Mutating an antibody Fv against a DUF7693 protein

The target was a DUF7693 domain-containing protein from Gammaproteobacteria, possibly just one domain of it. The site was mostly helical, combining a stretch near the start of the chain, the loop after it, and a helix near the end. All structures and effects on binding were computed by a predictive model, and none was measured.

Target sequence: MPCVSSREAWQCLRDAALGILALDIVARLPDGQIEVHVDGWSLSLLLDGEGLACCTGCQSPDGRQADLEQWHRYGTNPVDHLSIWERDRIEQLLKPIPIPL

Starting Fv: VH: QVQLKESGPGLVAPSQSLSITCTVSGFSLTDNFVHWVRQPPGKGLEWLGMMLDTGSTGYNSALKSRLSISKDNSKSQVFLKMNSLQTDDTAMYYCASEYYDSFIGMDYWGQGTSVTVSS VL: DIVMTQSPSSLAMSVGQKVTMNCKSSQSLLSFRKNKNFLAWYQQKPGQSPKLLIYFASTRESGVPDRFIGSGSGTDFTLTISSVEAEDLADYFCQQNYPIPYTFGGGTKVEIK

This is the structural model for those sequences.
């Protein structure tokens, strides 16, 4: 069985977008991936020139994992379930925080 | 036709719990958010929390420790519970719907139910 | 939490006059890339539940008369009634409606003299 379903990861991201859960940025990688924590979840999110492209992998608080292979390209990525407003909000949360003046 | 109706106890003693039921029709609780809002007599509106289409809940930060929202999709009902009532919890309590992912705001409201906290 | 401040707290106008009320948020309500503001206006007539008038700062809800005009962006918003009618006697509330928690302004009471 896949360790984490696309729906579970989607609901985690959606709850973060709505402000129910806090999203903390852990790392920004050179290839455009951003690693985040959401209520004990770890997720890797890929941004490109068009915005939030996909979730490349995640780990649940109890240690279950999934990545693109388990969601594979003819299935549905967690990001594909987000509305345009939820994607917009996630993209906003992922941009660098300006240094206070 | 979308309708929401609140049903509550009317009068509650201090330190007791409040339970209010919102019965909805004309939409599915799996396609909508339901919000709870209160209004003390002569005062403004205060958002209490919400029930998402998925069953997730969000709460007013100041009231979070005293609030619980649940639902029964098959009965088309959303429930608000508030513990440790005080006299300043006296208010009109409303439920209101929001079409999920629309972010247009609360487009349908119930009539409200009056709750008085008094000894 | 985002604080919503409304002014004035009350006003009285004669039928046919222009009514202007303001709403200011402590943070920008503008969406990141969709050019929409997460601000709604509600009307509450005496003894009634609130009614949605305006969403996305400037879009009228179905059935709302053309005299209700929402404007503004970012942190400063205005509701205008271009020619007030007797039936517009109400309290008017602005609301930030994304993200959680939702917050309301303190309201503006409009009276007809």
């Amino acid at each position: 069985m896949p360790c984490v379903s696309s729906r579970e990861a989607w609901q985690c991201l959606r709850d973060a977008a709505l402000g129910i859960l806090a999203l903390d940025i852990v790392a920004r990688l050179p290839d455009g991936q951003i690693e985040v924590h959401v209520d004990g979840w770890s997720l890797s999110l890929l941004l490109d020139g068009e915005g939030l492209a996909c979730c490349t992998g995640c780990q649940s608080p109890d240690g279950r994992q999934a990545d693109l292979e388990q969601w594979h390209r003819y299935g549905t990525n967690p990001v594909d379930h987000l509305s345009i407003w939820e994607r917009d909000r996630i993209e906003q949360l992922l941009k660098p925080i300006p240094i206070p003046l | 036709q979308v309708q929401l109706k609140e049903s509550g106890p009317g009068l509650v003693a201090p330190s007791q719990s409040l339970s209010i039921t919102c019965t909805v029709s004309g939409f599915s609780l799996t396609d909508n958010f339901v919000h709870w809002v209160r209004q003390p007599p002569g005062k403004g509106l205060e958002w209490l929390g919400m029930m998402l289409d998925t069953g997730s809940t969000g709460y007013n930060s100041a009231l979070k420790s005293r609030l619980s929202i649940s639902k029964d999709n098959s009965k088309s009902q959303v429930f608000l519970k508030m513990n440790s009532l005080q006299t300043d919890d006296t208010a009109m309590y409303y439920c209101a719907s929001e079409y999920y992912d629309s972010f247009i705001g609360m487009d349908y409201w119930g009539q409200g139910t009056s709750v008085t906290v008094s000894s | 939490d985002i604080v919503m401040t409304q002014s004035p707290s009350s006003l009285a106008m004669s039928v046919g006059q222009k009514v202007t009320m303001n709403c200011k948020s402590s943070q920008s309500l503008l969406s990141f890339r969709k050019n929409k503001n997460f601000l709604a206006w509600y009307q509450q007539k005496p003894g009634q539940s609130p009614k949605l008038l305006i969403y996305f700062a400037s879009t009228r809800e179905s059935g709302v008369p053309d005299r209700f005009i929402g404007s503004g962006s970012g942190t400063d918003f205005t509701l205008t009634i271009s020619s007030v009618e007797a039936e517009d006697l109400a309290d008017y509330f602005c609301q930030q409606n994304y993200p959680i928690p939702y917050t309301f302004g303190g309201g503006t009471k409009v009276e007809i003299k």

Numbering ran sequentially along each chain, without an antibody numbering scheme. Each design was made from the reference, the best design so far, which at first was the starting Fv.

Design 1 changed light-chain F to Y at position 32 and K to P at position 34, both in CDR-L1. F32 lay against target E91, Q92 and K95, with a backbone hydrogen bond to D88; K34 rested on target W85 and D88. If tested, the pair should come out far behind the reference. No reliable pose emerged, and both were dropped. Proline may have distorted the loop, though this design could not separate the mutations.

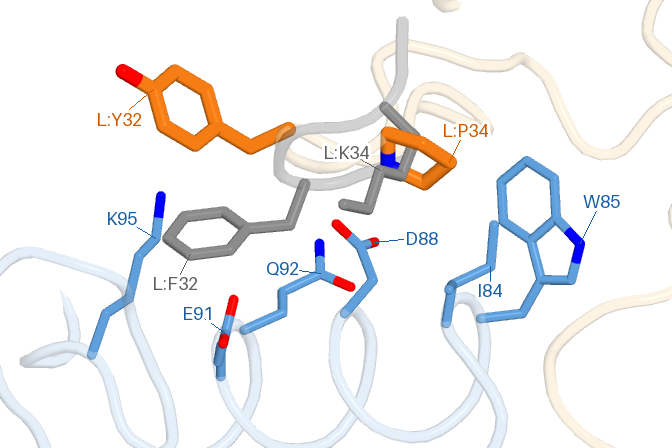
Light-chain F32 to Y and K34 to P, overlaid on the reference pose near target W85, D88 and E91, with old side chains gray, new ones orange and target residues blue. The close-ups each come from a single predicted structure, whose polar contacts are dashed; the text follows the consensus of the predictions, so the two can differ.

Design 2 changed heavy-chain T to S at position 54 and light-chain R to M at position 33. T54, in CDR-H2, touched target W10 and Q11; R33 formed a salt bridge with target E91 and a backbone hydrogen bond to D88. Predicted recognition deteriorated sharply, and neither was kept. The complex had no dependable arrangement. Methionine cannot form a salt bridge and serine offers less surface, so either could have contributed.

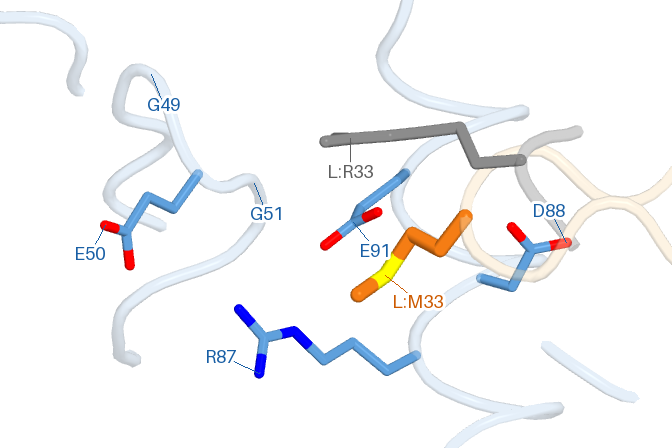
Light-chain R33 to M near target D88 and E91.

Design 3 changed light-chain S to N at position 31, where the serine only grazed target W85 and D88. The computed call on binding was strongly unfavorable, and serine stayed. The Fv could not be placed with confidence, which such faint contacts did not explain.

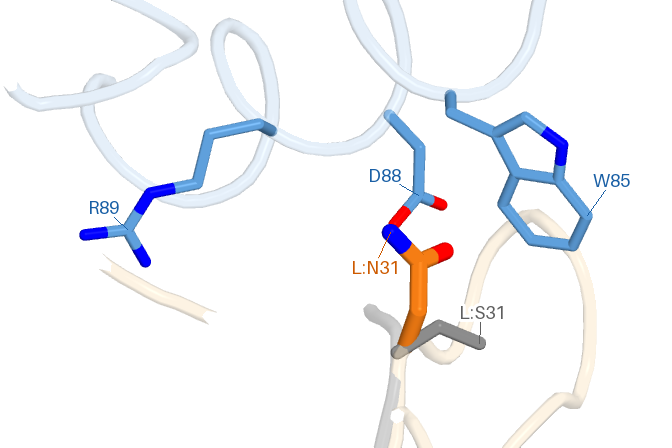
Light-chain S31 to N, overlaid on the reference pose near target W85, D88 and R89.

Design 4 changed light-chain K to T at position 34 and F to L at position 56, in CDR-L2. Both old residues leaned on target W85, and K34 also on D88. Predicted binding came out much weaker, so the reference stood. No settled pose was found; together, the smaller side chains may have covered the tryptophan too poorly.

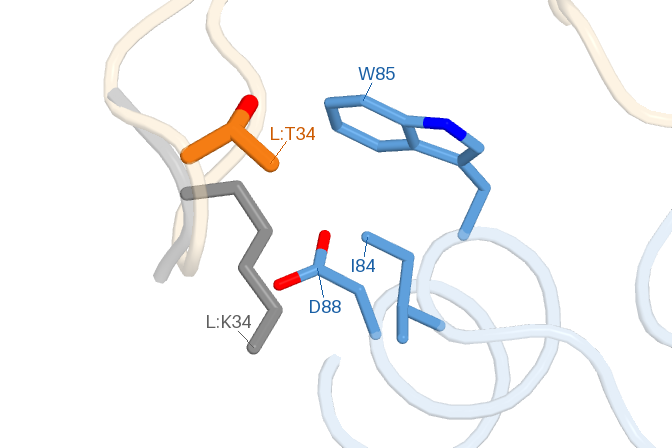
Light-chain K34 to T, overlaid on the reference pose near target I84, W85 and D88.

Design 5 changed heavy-chain D to Y at position 53 and Y to F at position 100. D53, in CDR-H2, formed a salt bridge with target R14, which Y100, in CDR-H3, just brushed. The pair was predicted to fall far behind and was discarded. Its placement was uncertain. Losing the acid opposite R14 was a plausible cause, but was not isolated.

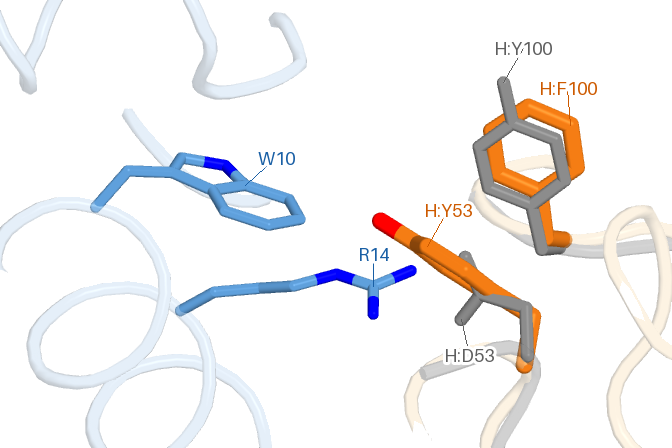
Heavy-chain D53 to Y and Y100 to F, overlaid on the reference pose near target W10 and R14.

Design 6 changed light-chain F to Y at position 32 alone, at the ring facing target E91, Q92 and K95. Recognition was predicted to improve, and this became the reference. Tyrosine kept those contacts and the backbone bond to target D88. Its hydroxyl might suit the polar surroundings, although no new bond appeared. The result pointed to proline as the problem in design 1.

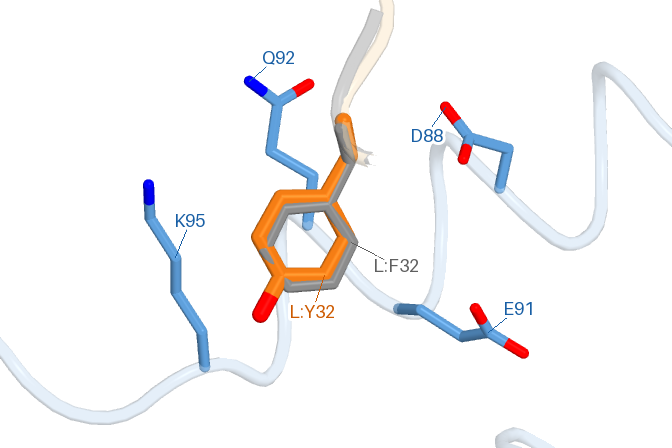
Light-chain F32 to Y beside target D88, E91, Q92 and K95.

Design 7 changed light-chain R to K at position 33, the partner of target E91 and D88. The computed call was favorable, and lysine was carried forward. It preserved the positive charge, the salt bridge and the backbone bond, so the contacts gave no reason for the gain.

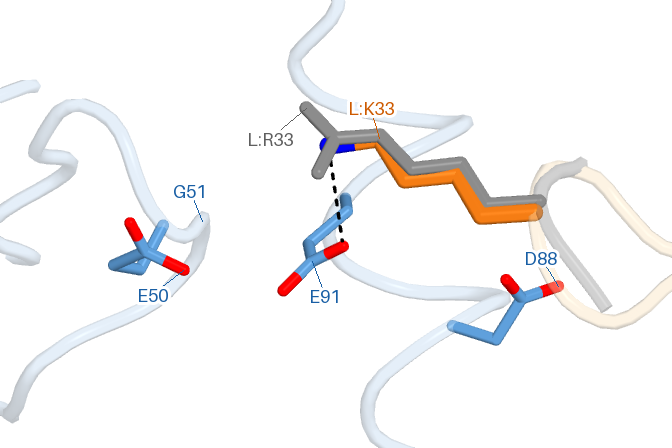
Light-chain R33 to K beside target D88 and E91.

Design 8 changed heavy-chain F to R at position 103 and light-chain I to A at position 100. F103, in CDR-H3, sat against target L18 and W85. I100, in CDR-L3, touched target G19 and I20 and shared a backbone-to-backbone hydrogen bond with L18. Predicted binding came out stronger, and both entered the reference.

R103 contacted only target W85, and A100 retained just the backbone bond. Heavy-chain F33 now reached target L18, and light-chain Y98 bonded to the backbone of target W85. Heavy-chain D101 lost its salt bridge with target R14 but also left the like-charged E86. That relief, or arginine's affinity for aromatic rings, may have helped; neither mutation could be credited alone.

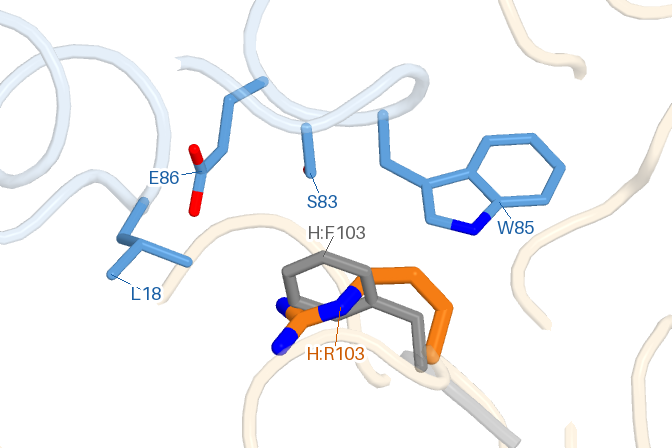
Heavy-chain F103 to R near target L18, S83, W85 and E86.

Design 9 changed light-chain P to Y at position 99, where the CDR-L3 proline rested on target R89. It was predicted to finish far behind, and proline stayed. Tyrosine touched target G19 instead, while light-chain Y98 gave up target A17 and L18 for bonds to R89 and Q92. Proline had probably held the loop in the shape that presented Y98.

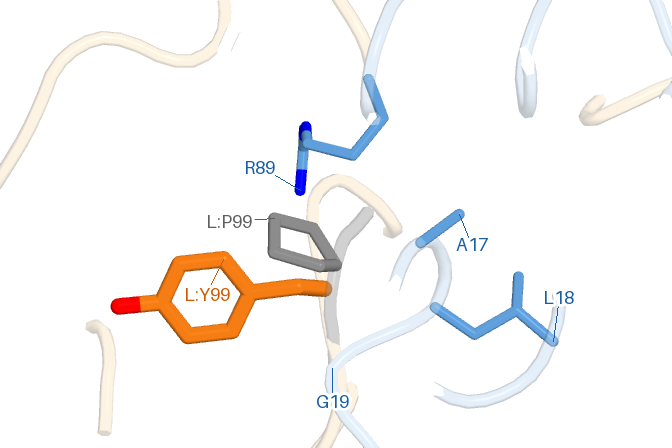
Light-chain P99 to Y near target A17, L18, G19 and R89.

Design 10 changed heavy-chain V to I at position 34, which had no lasting target contact, and light-chain K to L at position 34, against target W85 and D88. Predicted recognition continued about unaltered, and the reference was retained. Leucine additionally reached target I84, and heavy-chain D101 gained a backbone bond to target W85. However, light-chain Y32 lost its hold on target D88 and E91, and heavy-chain F33 left target R14. Gains and losses may have cancelled.

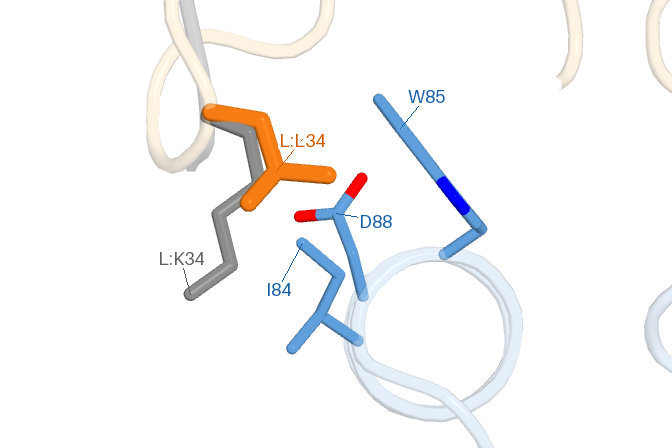
Light-chain K34 to L beside target I84, W85 and D88.

Design 11 changed light-chain Y to K at position 32, replacing the ring that lay along target E91, Q92 and K95 and whose backbone bonded to D88. The computed call was strongly unfavorable, and tyrosine stayed. Lysine made no persistent contact, and light-chain K33 also lost its backbone bond to target D88. A broad ring seemed necessary to seat the loop, and target K95 may have repelled the added charge.

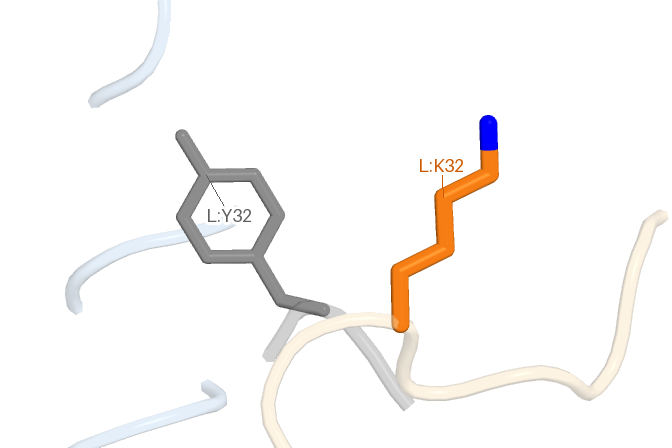
Light-chain Y32 to K, with the earlier binder overlaid on the new pose and no target residue near enough to draw.

Design 12 changed heavy-chain D to S at position 53, the acid paired with target R14. Predicted binding came out weaker, and aspartate was kept. Serine made no stable contact. Heavy-chain L52 and T54 picked up target R14, T54 through a hydrogen bond, while heavy-chain F33 lost it. Neutral contacts apparently could not replace the charge pair, consistent with design 5.

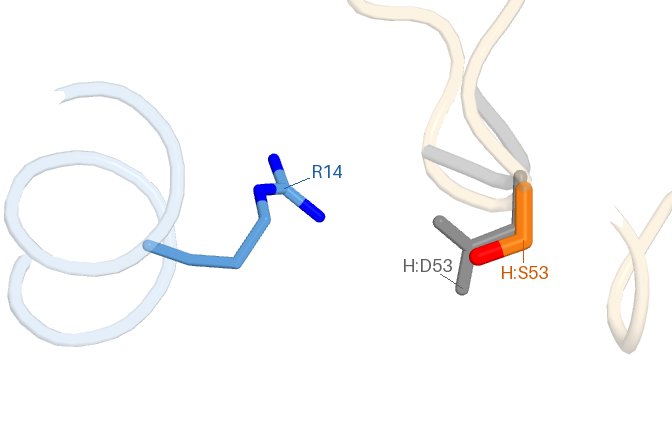
Heavy-chain D53 to S near target R14.

Design 13 changed heavy-chain N to Y at position 32, a CDR-H1 residue without regular target contact, and light-chain K to L at position 34, against target W85 and D88. The pair was predicted to come out ahead and became the reference. The new tyrosine stayed off the target. Leucine again added target I84, and heavy-chain D101 again bonded to target W85, this time without the losses of design 10. Leucine plausibly suited this hydrophobic patch, but it was never tried alone, and the tyrosine might have acted indirectly.

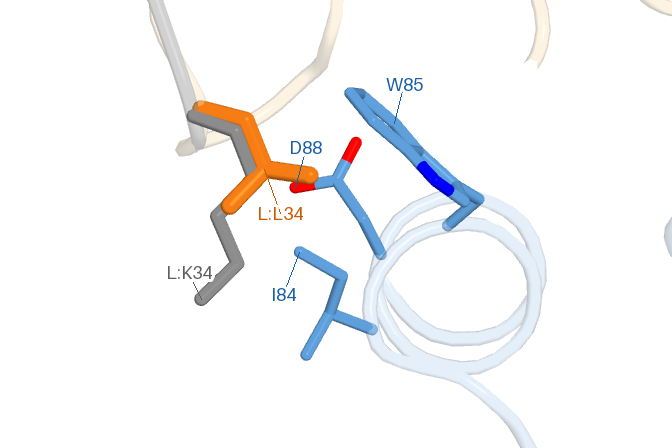
Light-chain K34 to L against target I84, W85 and D88.

Design 14 restored light-chain Y to F at position 32 and K to R at position 33. The outgoing residues both bonded to target D88 through their backbones, with Y32 along E91, Q92 and K95, and K33 paired with E91. Recognition was predicted to stay about the same, so the reference stood. All those contacts survived, and heavy-chain M50 picked up target I20. In this background, a ring followed by a positive charge seemed to matter more than the exact residues.

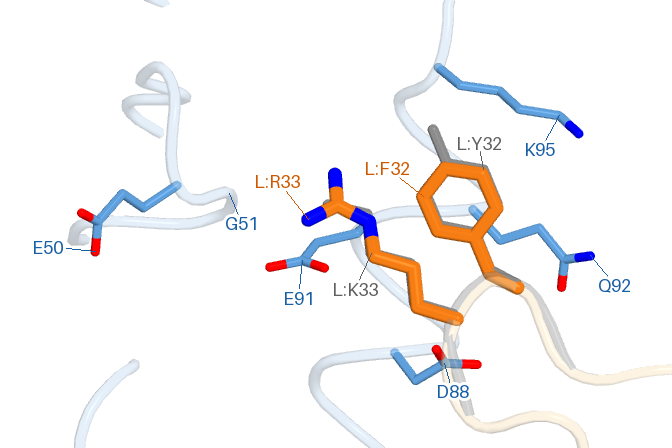
Light-chain Y32 to F and K33 to R beside target D88, E91, Q92 and K95.

Design 15 changed light-chain A to D at position 100, which touched target G19 and bonded backbone to backbone with L18. The computed call was strongly unfavorable, and alanine remained. No trustworthy pose resulted. Since isoleucine and alanine had both fitted, the likely cost was burying a charge against a nonpolar loop.

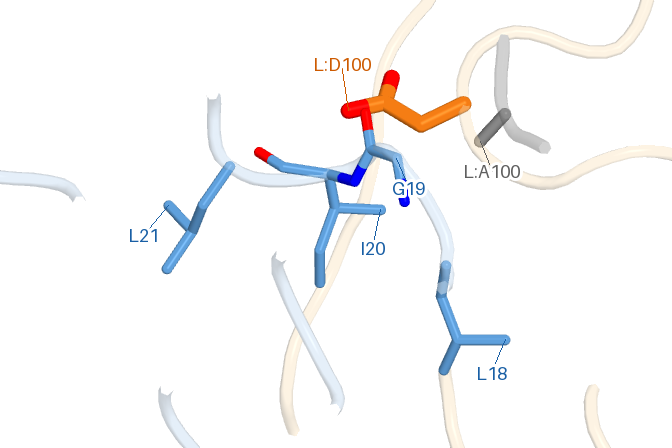
Light-chain A100 to D, overlaid on the reference pose near target L18, G19 and I20.

Design 16 changed heavy-chain L to P at position 52 and light-chain Y to F at position 98. L52 touched target L18 and I20. Y98 lay against target A17, L18 and R89 and hydrogen-bonded to the backbones of A17 and W85. Predicted binding came out weaker, and neither was adopted. Both positions kept their packing, but F98 lacked the hydrogen bonds, and heavy-chain S56 lost one to target Q11. The missing hydroxyl, a proline-altered CDR-H2, or both could have been responsible.

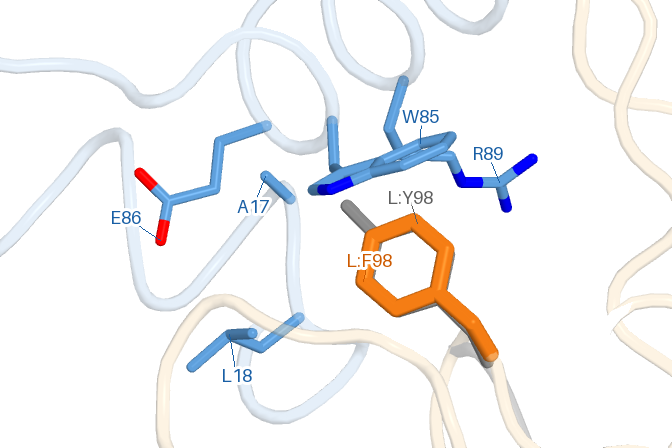
Light-chain Y98 to F near target A17, L18, W85 and R89.

Design 17 changed heavy-chain Y to Q at position 100, which skimmed target R14, and light-chain F to L at position 38, which pressed on target W85. The pair was predicted to fall far behind and was dropped. Q100 had no consistent contact, while L38 still touched the tryptophan. Heavy-chain D101 lost its bond to target W85 and approached E86 again, and light-chain Y32 slipped off target E91 and Q92. Losing either ring may have shifted the fit.

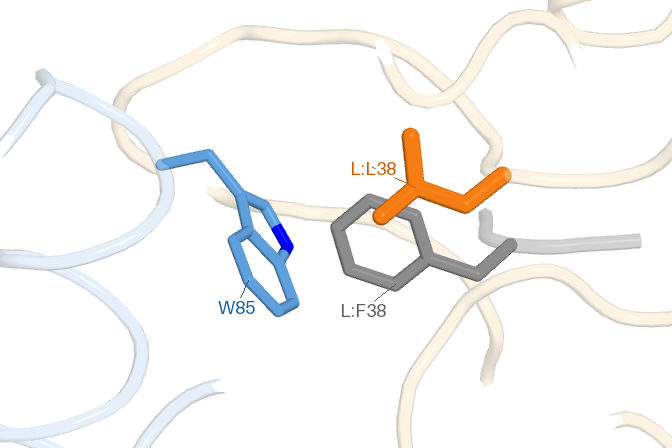
Light-chain F38 to L beside target W85.

The best overall was design 13, predicted to bind far better than the start, with a confidently modelled interface. It carried heavy-chain N32 to Y and F103 to R, and light-chain F32 to Y, R33 to K, K34 to L and I100 to A.

Final Fv: VH: QVQLKESGPGLVAPSQSLSITCTVSGFSLTDYFVHWVRQPPGKGLEWLGMMLDTGSTGYNSALKSRLSISKDNSKSQVFLKMNSLQTDDTAMYYCASEYYDSRIGMDYWGQGTSVTVSS VL: DIVMTQSPSSLAMSVGQKVTMNCKSSQSLLSYKLNKNFLAWYQQKPGQSPKLLIYFASTRESGVPDRFIGSGSGTDFTLTISSVEAEDLADYFCQQNYPAPYTFGGGTKVEIK

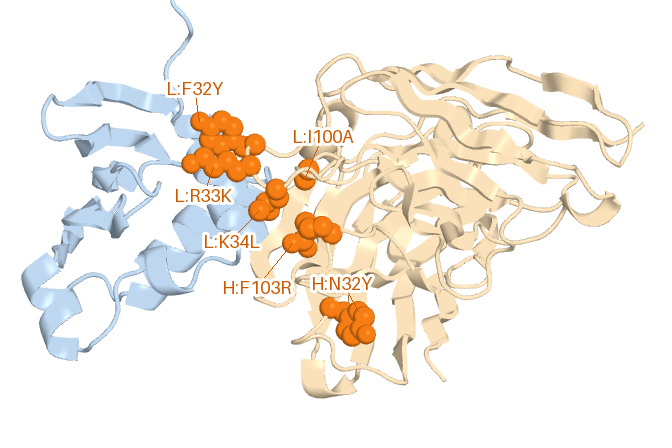
The whole final complex, with the target pale blue, the Fv pale orange and side chains differing from the start as orange spheres.

The predictions favored surrounding target W85 with large side chains: light-chain L34, K36, F38 and F56, and heavy-chain R103. Along target D88 to K95, they favored an aromatic residue at light-chain 32 and a positive one at 33, both bonding to D88 through their backbones. Target R14 was best met by an acid at heavy-chain 53, with heavy-chain S56 bonding to target Q11 and D15. Target A17 to I20 suited heavy-chain F33 and L52, light-chain Y98 with its hydroxyl, P99, and a nonpolar residue at light-chain 100.

The predictions disfavored lysine at light-chain 32, asparagine at 31, tyrosine at 99 and aspartate at 100, as well as removing the heavy-chain acid at 53. Less certainly, because these came only in pairs, they argued against proline at light-chain 34, losing the charge at light-chain 33, and shrinking the rings around target W85.